Researcher: How does a small helical protein grip a surface where greasy side chains lie right beside charged ones? It has to cover the former without stranding the latter away from water. The target is the ribonuclease VapC from Actinomycetes, and the binder is a 90-residue minibinder.

Target sequence: MIVVDASALVEWMTDAAGRSDDVAVLLARDAHWVATEHLLVEAMSAFRGLWLGGGLDDAQFDELARRLASYELDVWPTRPLLPRIRELAHNATTYDAAYIALAEEVGAPLVTTDAKLAAVPGIRCTILGP

Starting binder: EEIREFLKSEEAKEALREMIEEAKERVEKGEDGEEAAKELLSELVAYFQINPENRKVFFDLFAEVFDEFDDDDDFVKILAKVVLHFLFRR

Predicted complex (target, then binder):
Amino acid sequence: MIVVDASALVEWMTDAAGRSDDVAVLLARDAHWVATEHLLVEAMSAFRGLWLGGGLDDAQFDELARRLASYELDVWPTRPLLPRIRELAHNATTYDAAYIALAEEVGAPLVTTDAKLAAVPGIRCTILGP
Amino acid sequence: EEIREFLKSEEAKEALREMIEEAKERVEKGEDGEEAAKELLSELVAYFQINPENRKVFFDLFAEVFDEFDDDDDFVKILAKVVLHFLFRR
């Protein structure tokens, strides 16, 4: 079981930072991908940003949306995570804290392109990054 | 049904490991890594009879065997990308 954040999923799907192959290796380690309730919206928001900036054309954005819609993700509720998200508020953004809290809750590593999340004080999960 | 049971067997793990090792060896001898990975994928689809109904079972098998390989190997990275794109396409 691995928890996948939007940064990792988007980088794997778009290669925007040239690290898609490195992320793919981490994602291929486990067939059971766990996600927050907001992962899909966050990923779509990232695609829209690339599209507005000229990094994607219409056809590329359509294709990414179609692929994302087809993925089988084990989505977990956010409500049980809220106390832990609150505890992390001084040291992580709310979205990052949600992924960390989920990884702690399910006892799984968090796959992310931001390996510096491992330096967030008091986290209780393993951080995997390119 | 019989294919799903095979995909969970030690026999399937051994076959998959050997097929990956053979492709990796060809790349080490100069074959193009992307072409080798795509050819290997075609062989995997045929050998394991991968279809929409057994993709998850195959992915479980693939992930287990793939963990034995070095994450820093260029072919291993290409293979992961090619296989994941196949498993998650529509």

Modeller: All the structures here are computed, so every effect on binding is a prediction rather than a measurement. Binder helices 4 and 5 lie across a target helix carrying A24, V25 and A28, flanked by acidic D21 and D22 and basic R29, with the target's W12, W33 and Y71 nearby. Each trial is compared with the baseline, the best design so far.

Researcher: The first trial changes the binder's F to L at position 59 and H to N at position 85. What happens?

Modeller: Predicted affinity is lower. F59, on helix 4, rests against the target's A28, A31 and W33, while H85, on helix 5, has no lasting contact. The variant cannot be placed reliably. Leucine may cover that patch less well than a ring, though the mutations are not separated.

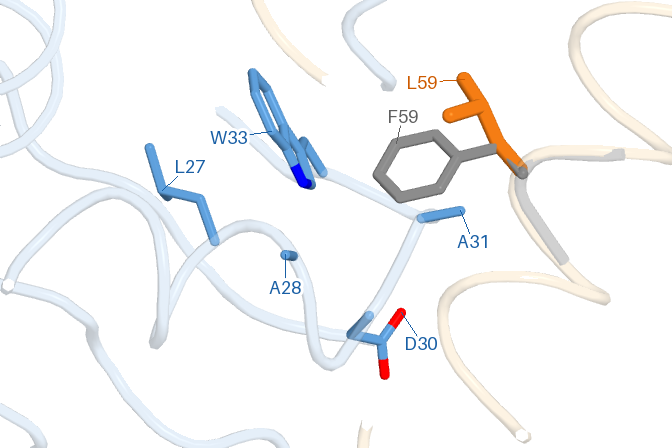
F to L at binder position 59 near target A28, A31 and W33, with the old side chain gray, the new one orange and target residues blue. Dashes in these pictures mark polar contacts in a single prediction; the text counts only contacts that most of the models share.

Researcher: What about D to K at position 60 with A to V at position 63?

Modeller: That scores below the baseline. On helix 4, D60 grazes the target's A31, and A63 sits against its R29 and D30. The new binding position is uncertain, so I can only suggest that branched valine crowds a close fit, or that the charge reversal is unfavorable.

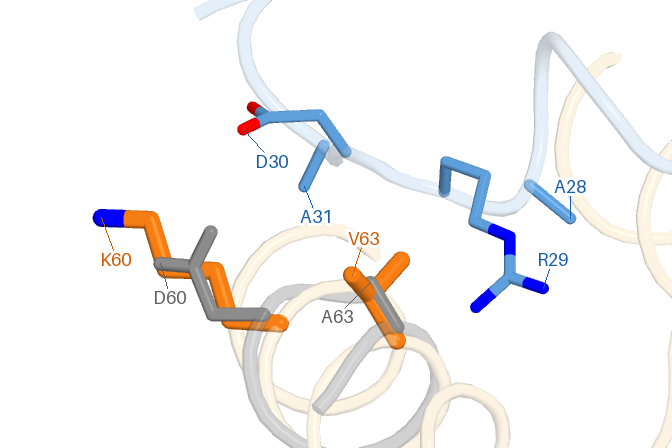
D to K at position 60 and A to V at position 63, beside target R29, D30 and A31.

Researcher: And F to Y at position 66, plus D to E at position 71?

Modeller: The pair lowers predicted affinity. The binder's F66 covers target V25 and A28, and its loop residue D71 also meets V25. No dependable complex emerges. Tyrosine's hydroxyl could be costly to bury on that nonpolar surface, but the longer acid may contribute too.

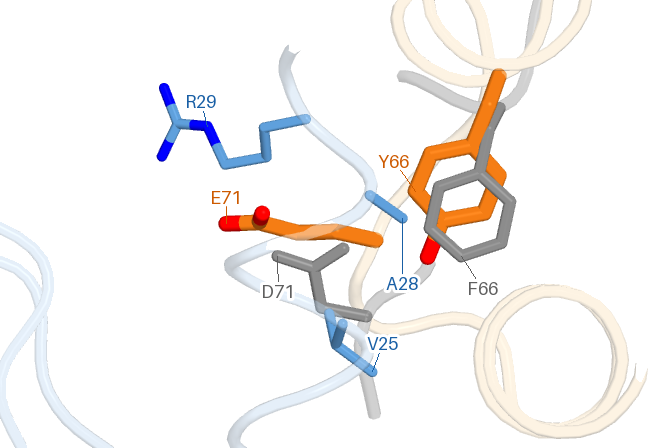
F to Y at position 66 and D to E at position 71, with target V25, A28 and R29.

Researcher: On helix 5, take L to D at position 84 and F to V at position 88.

Modeller: This variant falls below the baseline. L84 nestles among the target's W12, A24, L27 and A28, and F88 meets its W12, W33 and Y71. The new arrangement is unresolved, but putting a charge among hydrocarbons while removing an aromatic ring plausibly undermines the hydrophobic contact.

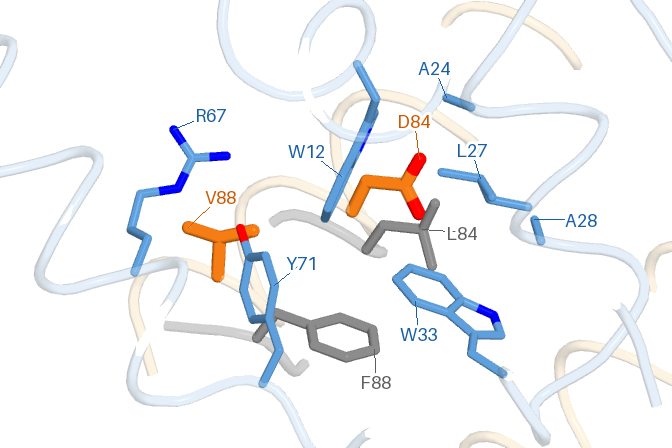
L to D at position 84 and F to V at position 88, laid onto the earlier design's pose near target W12, L27, W33 and Y71.

Researcher: Suppose K to F at position 56 accompanies F to L at position 59.

Modeller: Predicted affinity comes out lower. K56, on helix 4, only brushes the target's A31, and the variant has no trustworthy placement. Both pairs containing L59 lose ground, which suggests that the F59 ring matters without proving it.

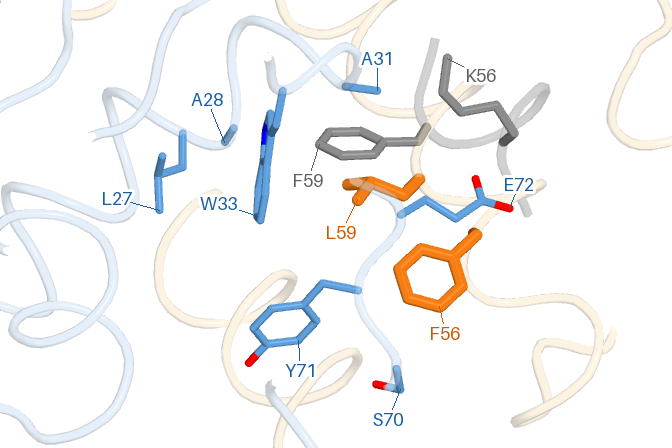
K to F at position 56 and F to L at position 59, near target A31, W33 and E72.

Researcher: How does F to P at position 59 fare with D to G at position 71?

Modeller: It scores below the baseline. The side chains that meet target A28, A31, W33 and V25 are replaced, and the docking becomes uncertain. Proline lacks the backbone hydrogen a helix needs, and glycine loosens loops, so the binder's own shape may suffer.

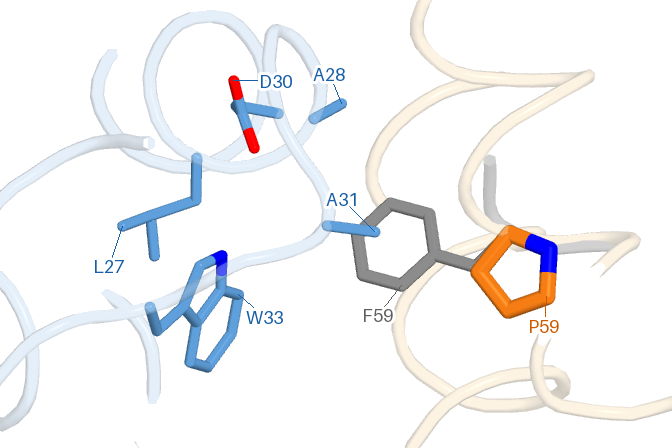
F to P at position 59, with target A28, A31 and W33.

Researcher: Now D to A at position 67 and K to R at position 81?

Modeller: Predicted affinity is much higher, and this becomes the baseline. On helix 4, the binder's D67 gives up a salt bridge with target R29, but A67 lies against that arginine and hydrogen-bonds to it through the backbone. On helix 5, R81 keeps the salt bridge that K81 makes with target D21 and adds close packing. The binder's K56 also gains a hydrogen bond to the backbone of target A31. A snugger fit may outweigh an exposed ion pair, though neither mutation can take sole credit.

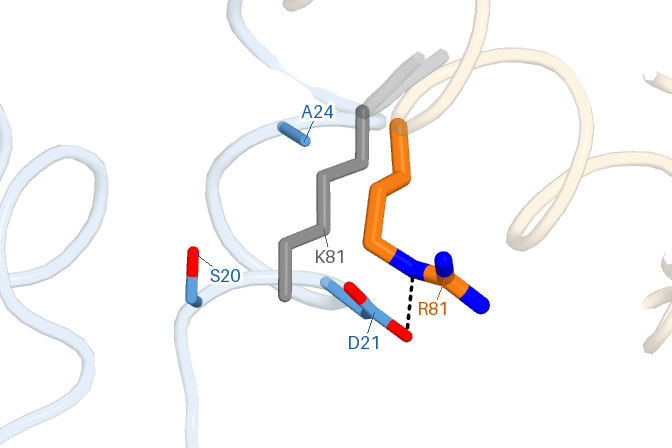
K to R at position 81, beside target S20, D21 and A24.

Researcher: From there, what of K to W at position 77 and R to H at position 90?

Modeller: The result is far below the baseline. The binder's K77 pairs with target D22 while lying against V25, and its terminal R90 touches target R66 despite their like charges. The variant's placement is unreliable. Tryptophan cannot form the salt bridge, which may cost more than any relief of repulsion at the tail.

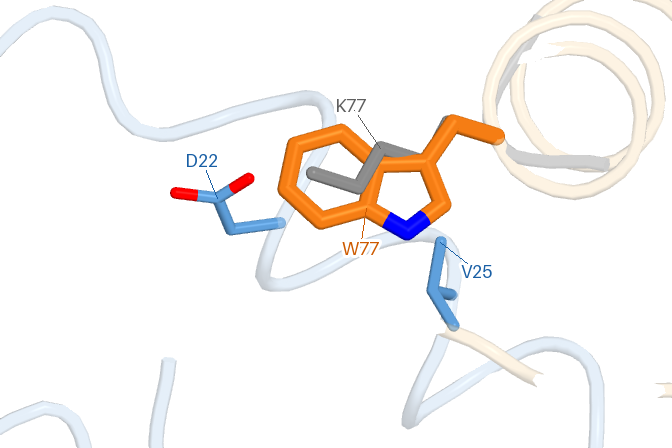
K to W at position 77, with target D22 and V25.

Researcher: Consider A to L at position 67 with L to V at position 84.

Modeller: Predicted affinity drops sharply. In the baseline, A67 sits close to target R29, and L84 reaches target W12, A24 and A28. No clear binding mode remains. Leucine could crowd the backbone hydrogen bond at 67, while valine may be too short at 84.

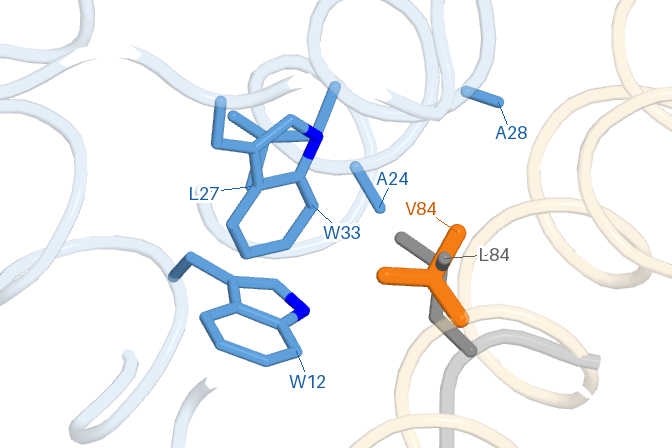
L to V at position 84, among target W12, A24, L27 and A28.

Researcher: And aromatics at both, A to Y at position 67 and L to W at position 84?

Modeller: These score far below the baseline too. The same contacts with target R29, W12, A24 and A28 are at stake, and the model cannot settle on a complex. Either large ring might hold the two surfaces apart.

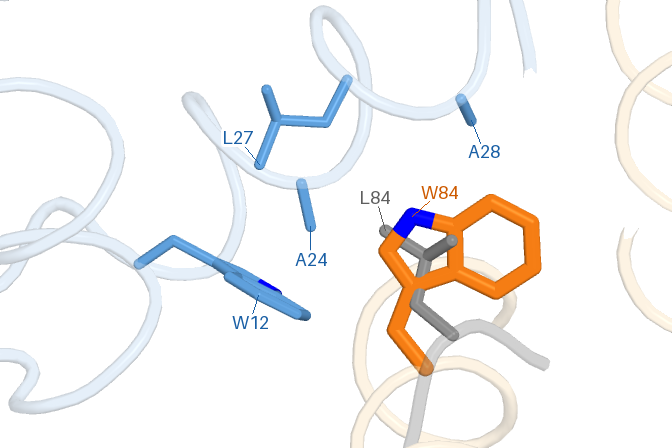
L to W at position 84, among target W12, A24, L27 and A28.

Researcher: What comes of D to P at position 71 and I to V at position 78?

Modeller: Predicted affinity is higher, so both are carried forward. The binder's P71 touches target V25 more lightly than D71 does, and position 78, on helix 5, makes no persistent contact with either side chain. The contacts don't explain the gain. Proline might stiffen the loop between the contacting helices.

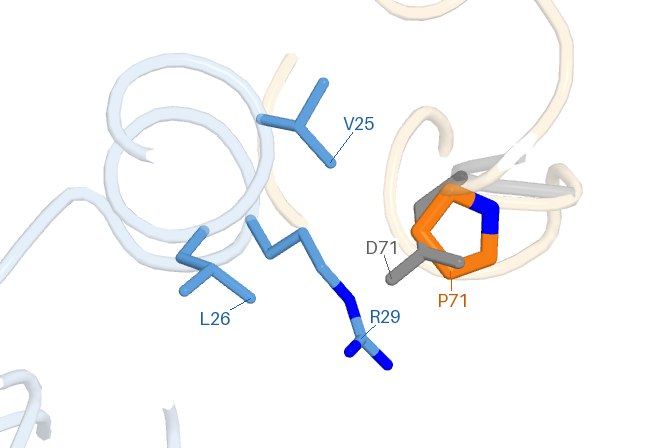
D to P at position 71, near target V25, L26 and R29.

Researcher: Next, D to E at position 60 and L to F at position 84?

Modeller: The combination scores below the new baseline. E60 makes firmer contact with target A31. F84 keeps target W12, A24 and A28 and also reaches L27 and W33, while the binder's F69 gains a backbone hydrogen bond to target R29. However, the binder's F59 loses target A28. The added bulk may shift a neighbor out of place, so extra contacts need not mean a better fit.

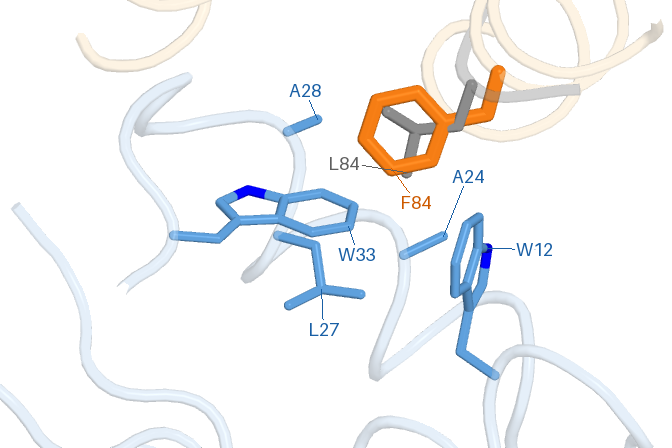
L to F at position 84, with target W12, A24, L27, A28 and W33.

Researcher: How about P to I at position 71 and R to D at position 81?

Modeller: Predicted affinity is lower. The binder's I71 lies against target V25 and R29, and D81 hydrogen-bonds to target W12 and touches A24. The binder's L84 and H85 pick up target L27 and W12, respectively. Yet the salt bridge to target D21 gives way to one acid facing another. That repulsion, perhaps with a looser loop, seems to outweigh the additions.

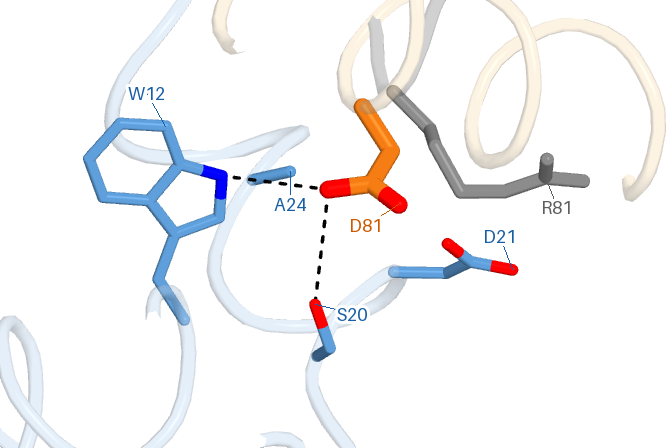
R to D at position 81, near target W12, D21 and A24.

Researcher: And K to M at position 56 with H to D at position 85?

Modeller: This scores above the baseline and replaces it. K56 by now only skims target A31, and M56 skims A31 and E72. Neither H85 nor D85 holds a steady contact. These small differences leave the improvement unexplained.

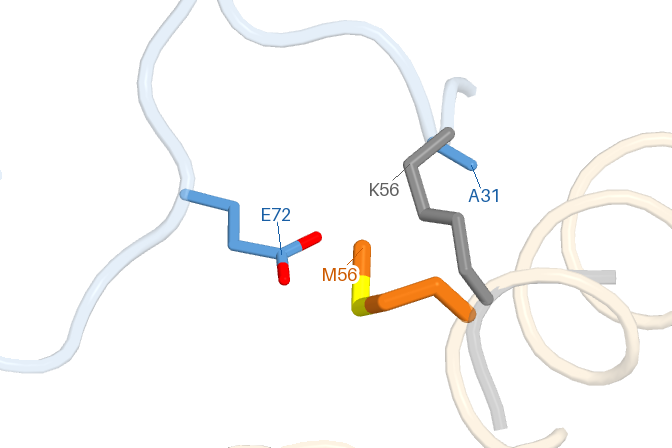
K to M at position 56, beside target A31 and E72.

Researcher: What does F to K at position 69 do alongside R to K at position 89?

Modeller: Predicted affinity is essentially unchanged, so the baseline stays. Binder loop position 69 grazes target R29 either way. R89, ending helix 5, lies against target R67 and hydrogen-bonds to it through the backbone, whereas K89 makes only glancing contact. Losing those interactions may be offset by less repulsion between positive charges.

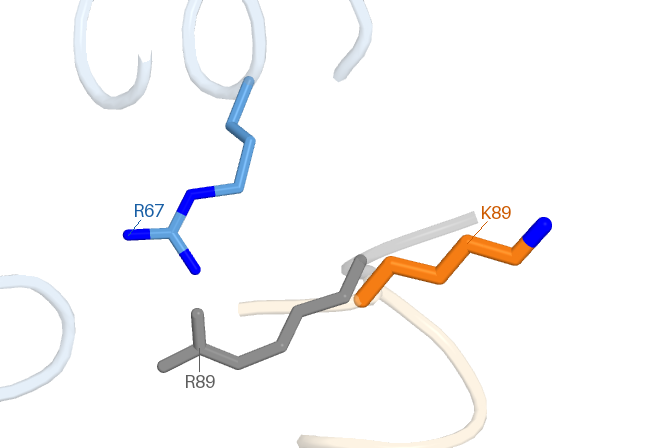
R to K at position 89, with target R67.

Researcher: Take A to M at position 80 and R to H at position 81.

Modeller: Predicted affinity is much lower. The binder's A80 fits against target A24 and V25, next to the bridge from R81 to target D21. The variant cannot be positioned with confidence. Methionine may overfill the space, and histidine, shorter and mostly neutral, is a poor partner for an acid.

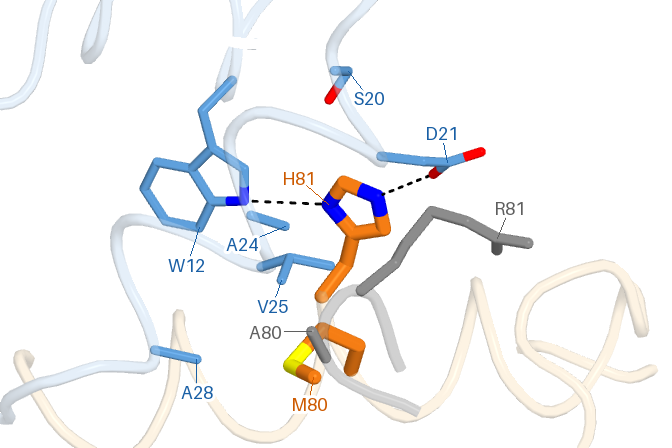
A to M at position 80 and R to H at position 81, near target D21, A24 and V25.

Researcher: What about the binder's E to A at position 22 and I to L at position 50?

Modeller: They score about level with the baseline and are not kept. Position 22, on helix 2, and position 50, in a loop, make no sustained target contact before or after, which fits the lack of effect.

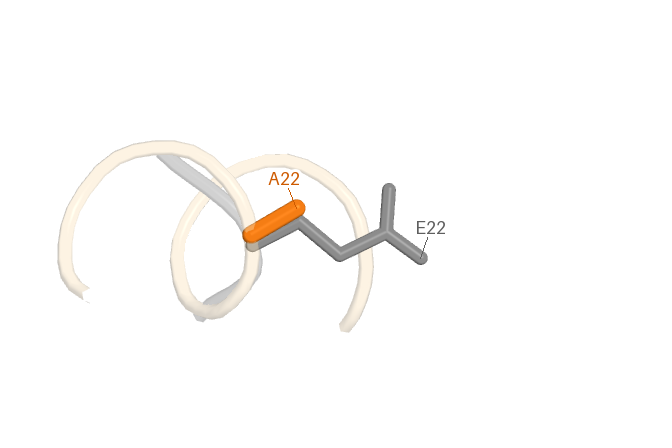
E to A at binder position 22, with no target residue close enough to draw.

Researcher: Which design is best overall?

Modeller: The one carrying M56, A67, P71, V78, R81 and D85. Its predicted affinity is far higher than the starting binder's, and its interface is modelled with confidence.

Final binder: EEIREFLKSEEAKEALREMIEEAKERVEKGEDGEEAAKELLSELVAYFQINPENRMVFFDLFAEVFAEFDPDDDFVKVLARVVLDFLFRR

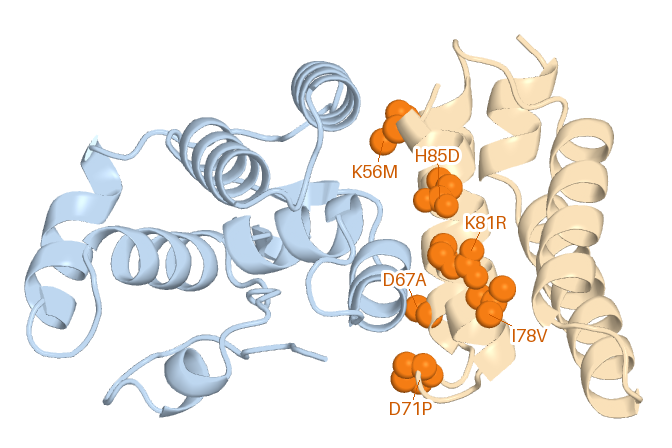
The whole final complex, with the target pale blue, the binder pale orange and side chains that differ from the start as orange spheres.

Researcher: So what does this target want from a binder?

Modeller: The predictions favor a closely fitted hydrophobic center, though paired mutations make each preference an inference. Binder F59, F66 and F88 supply rings for the target's nonpolar patches, from V25 and A28 across to W12, W33 and Y71, with a medium-sized leucine at 84 among them. Small alanines suit binder positions 63, 67 and 80, where the helices come close, and proline suits the loop at 71. At the edge, binder K77 and R81 provide long, positive side chains for target D22 and D21. The designs predicted to bind best avoid extra bulk at the alanines, charge or a change of size at 84, proline within helix 4, and the loss of either positive charge facing the target's acids.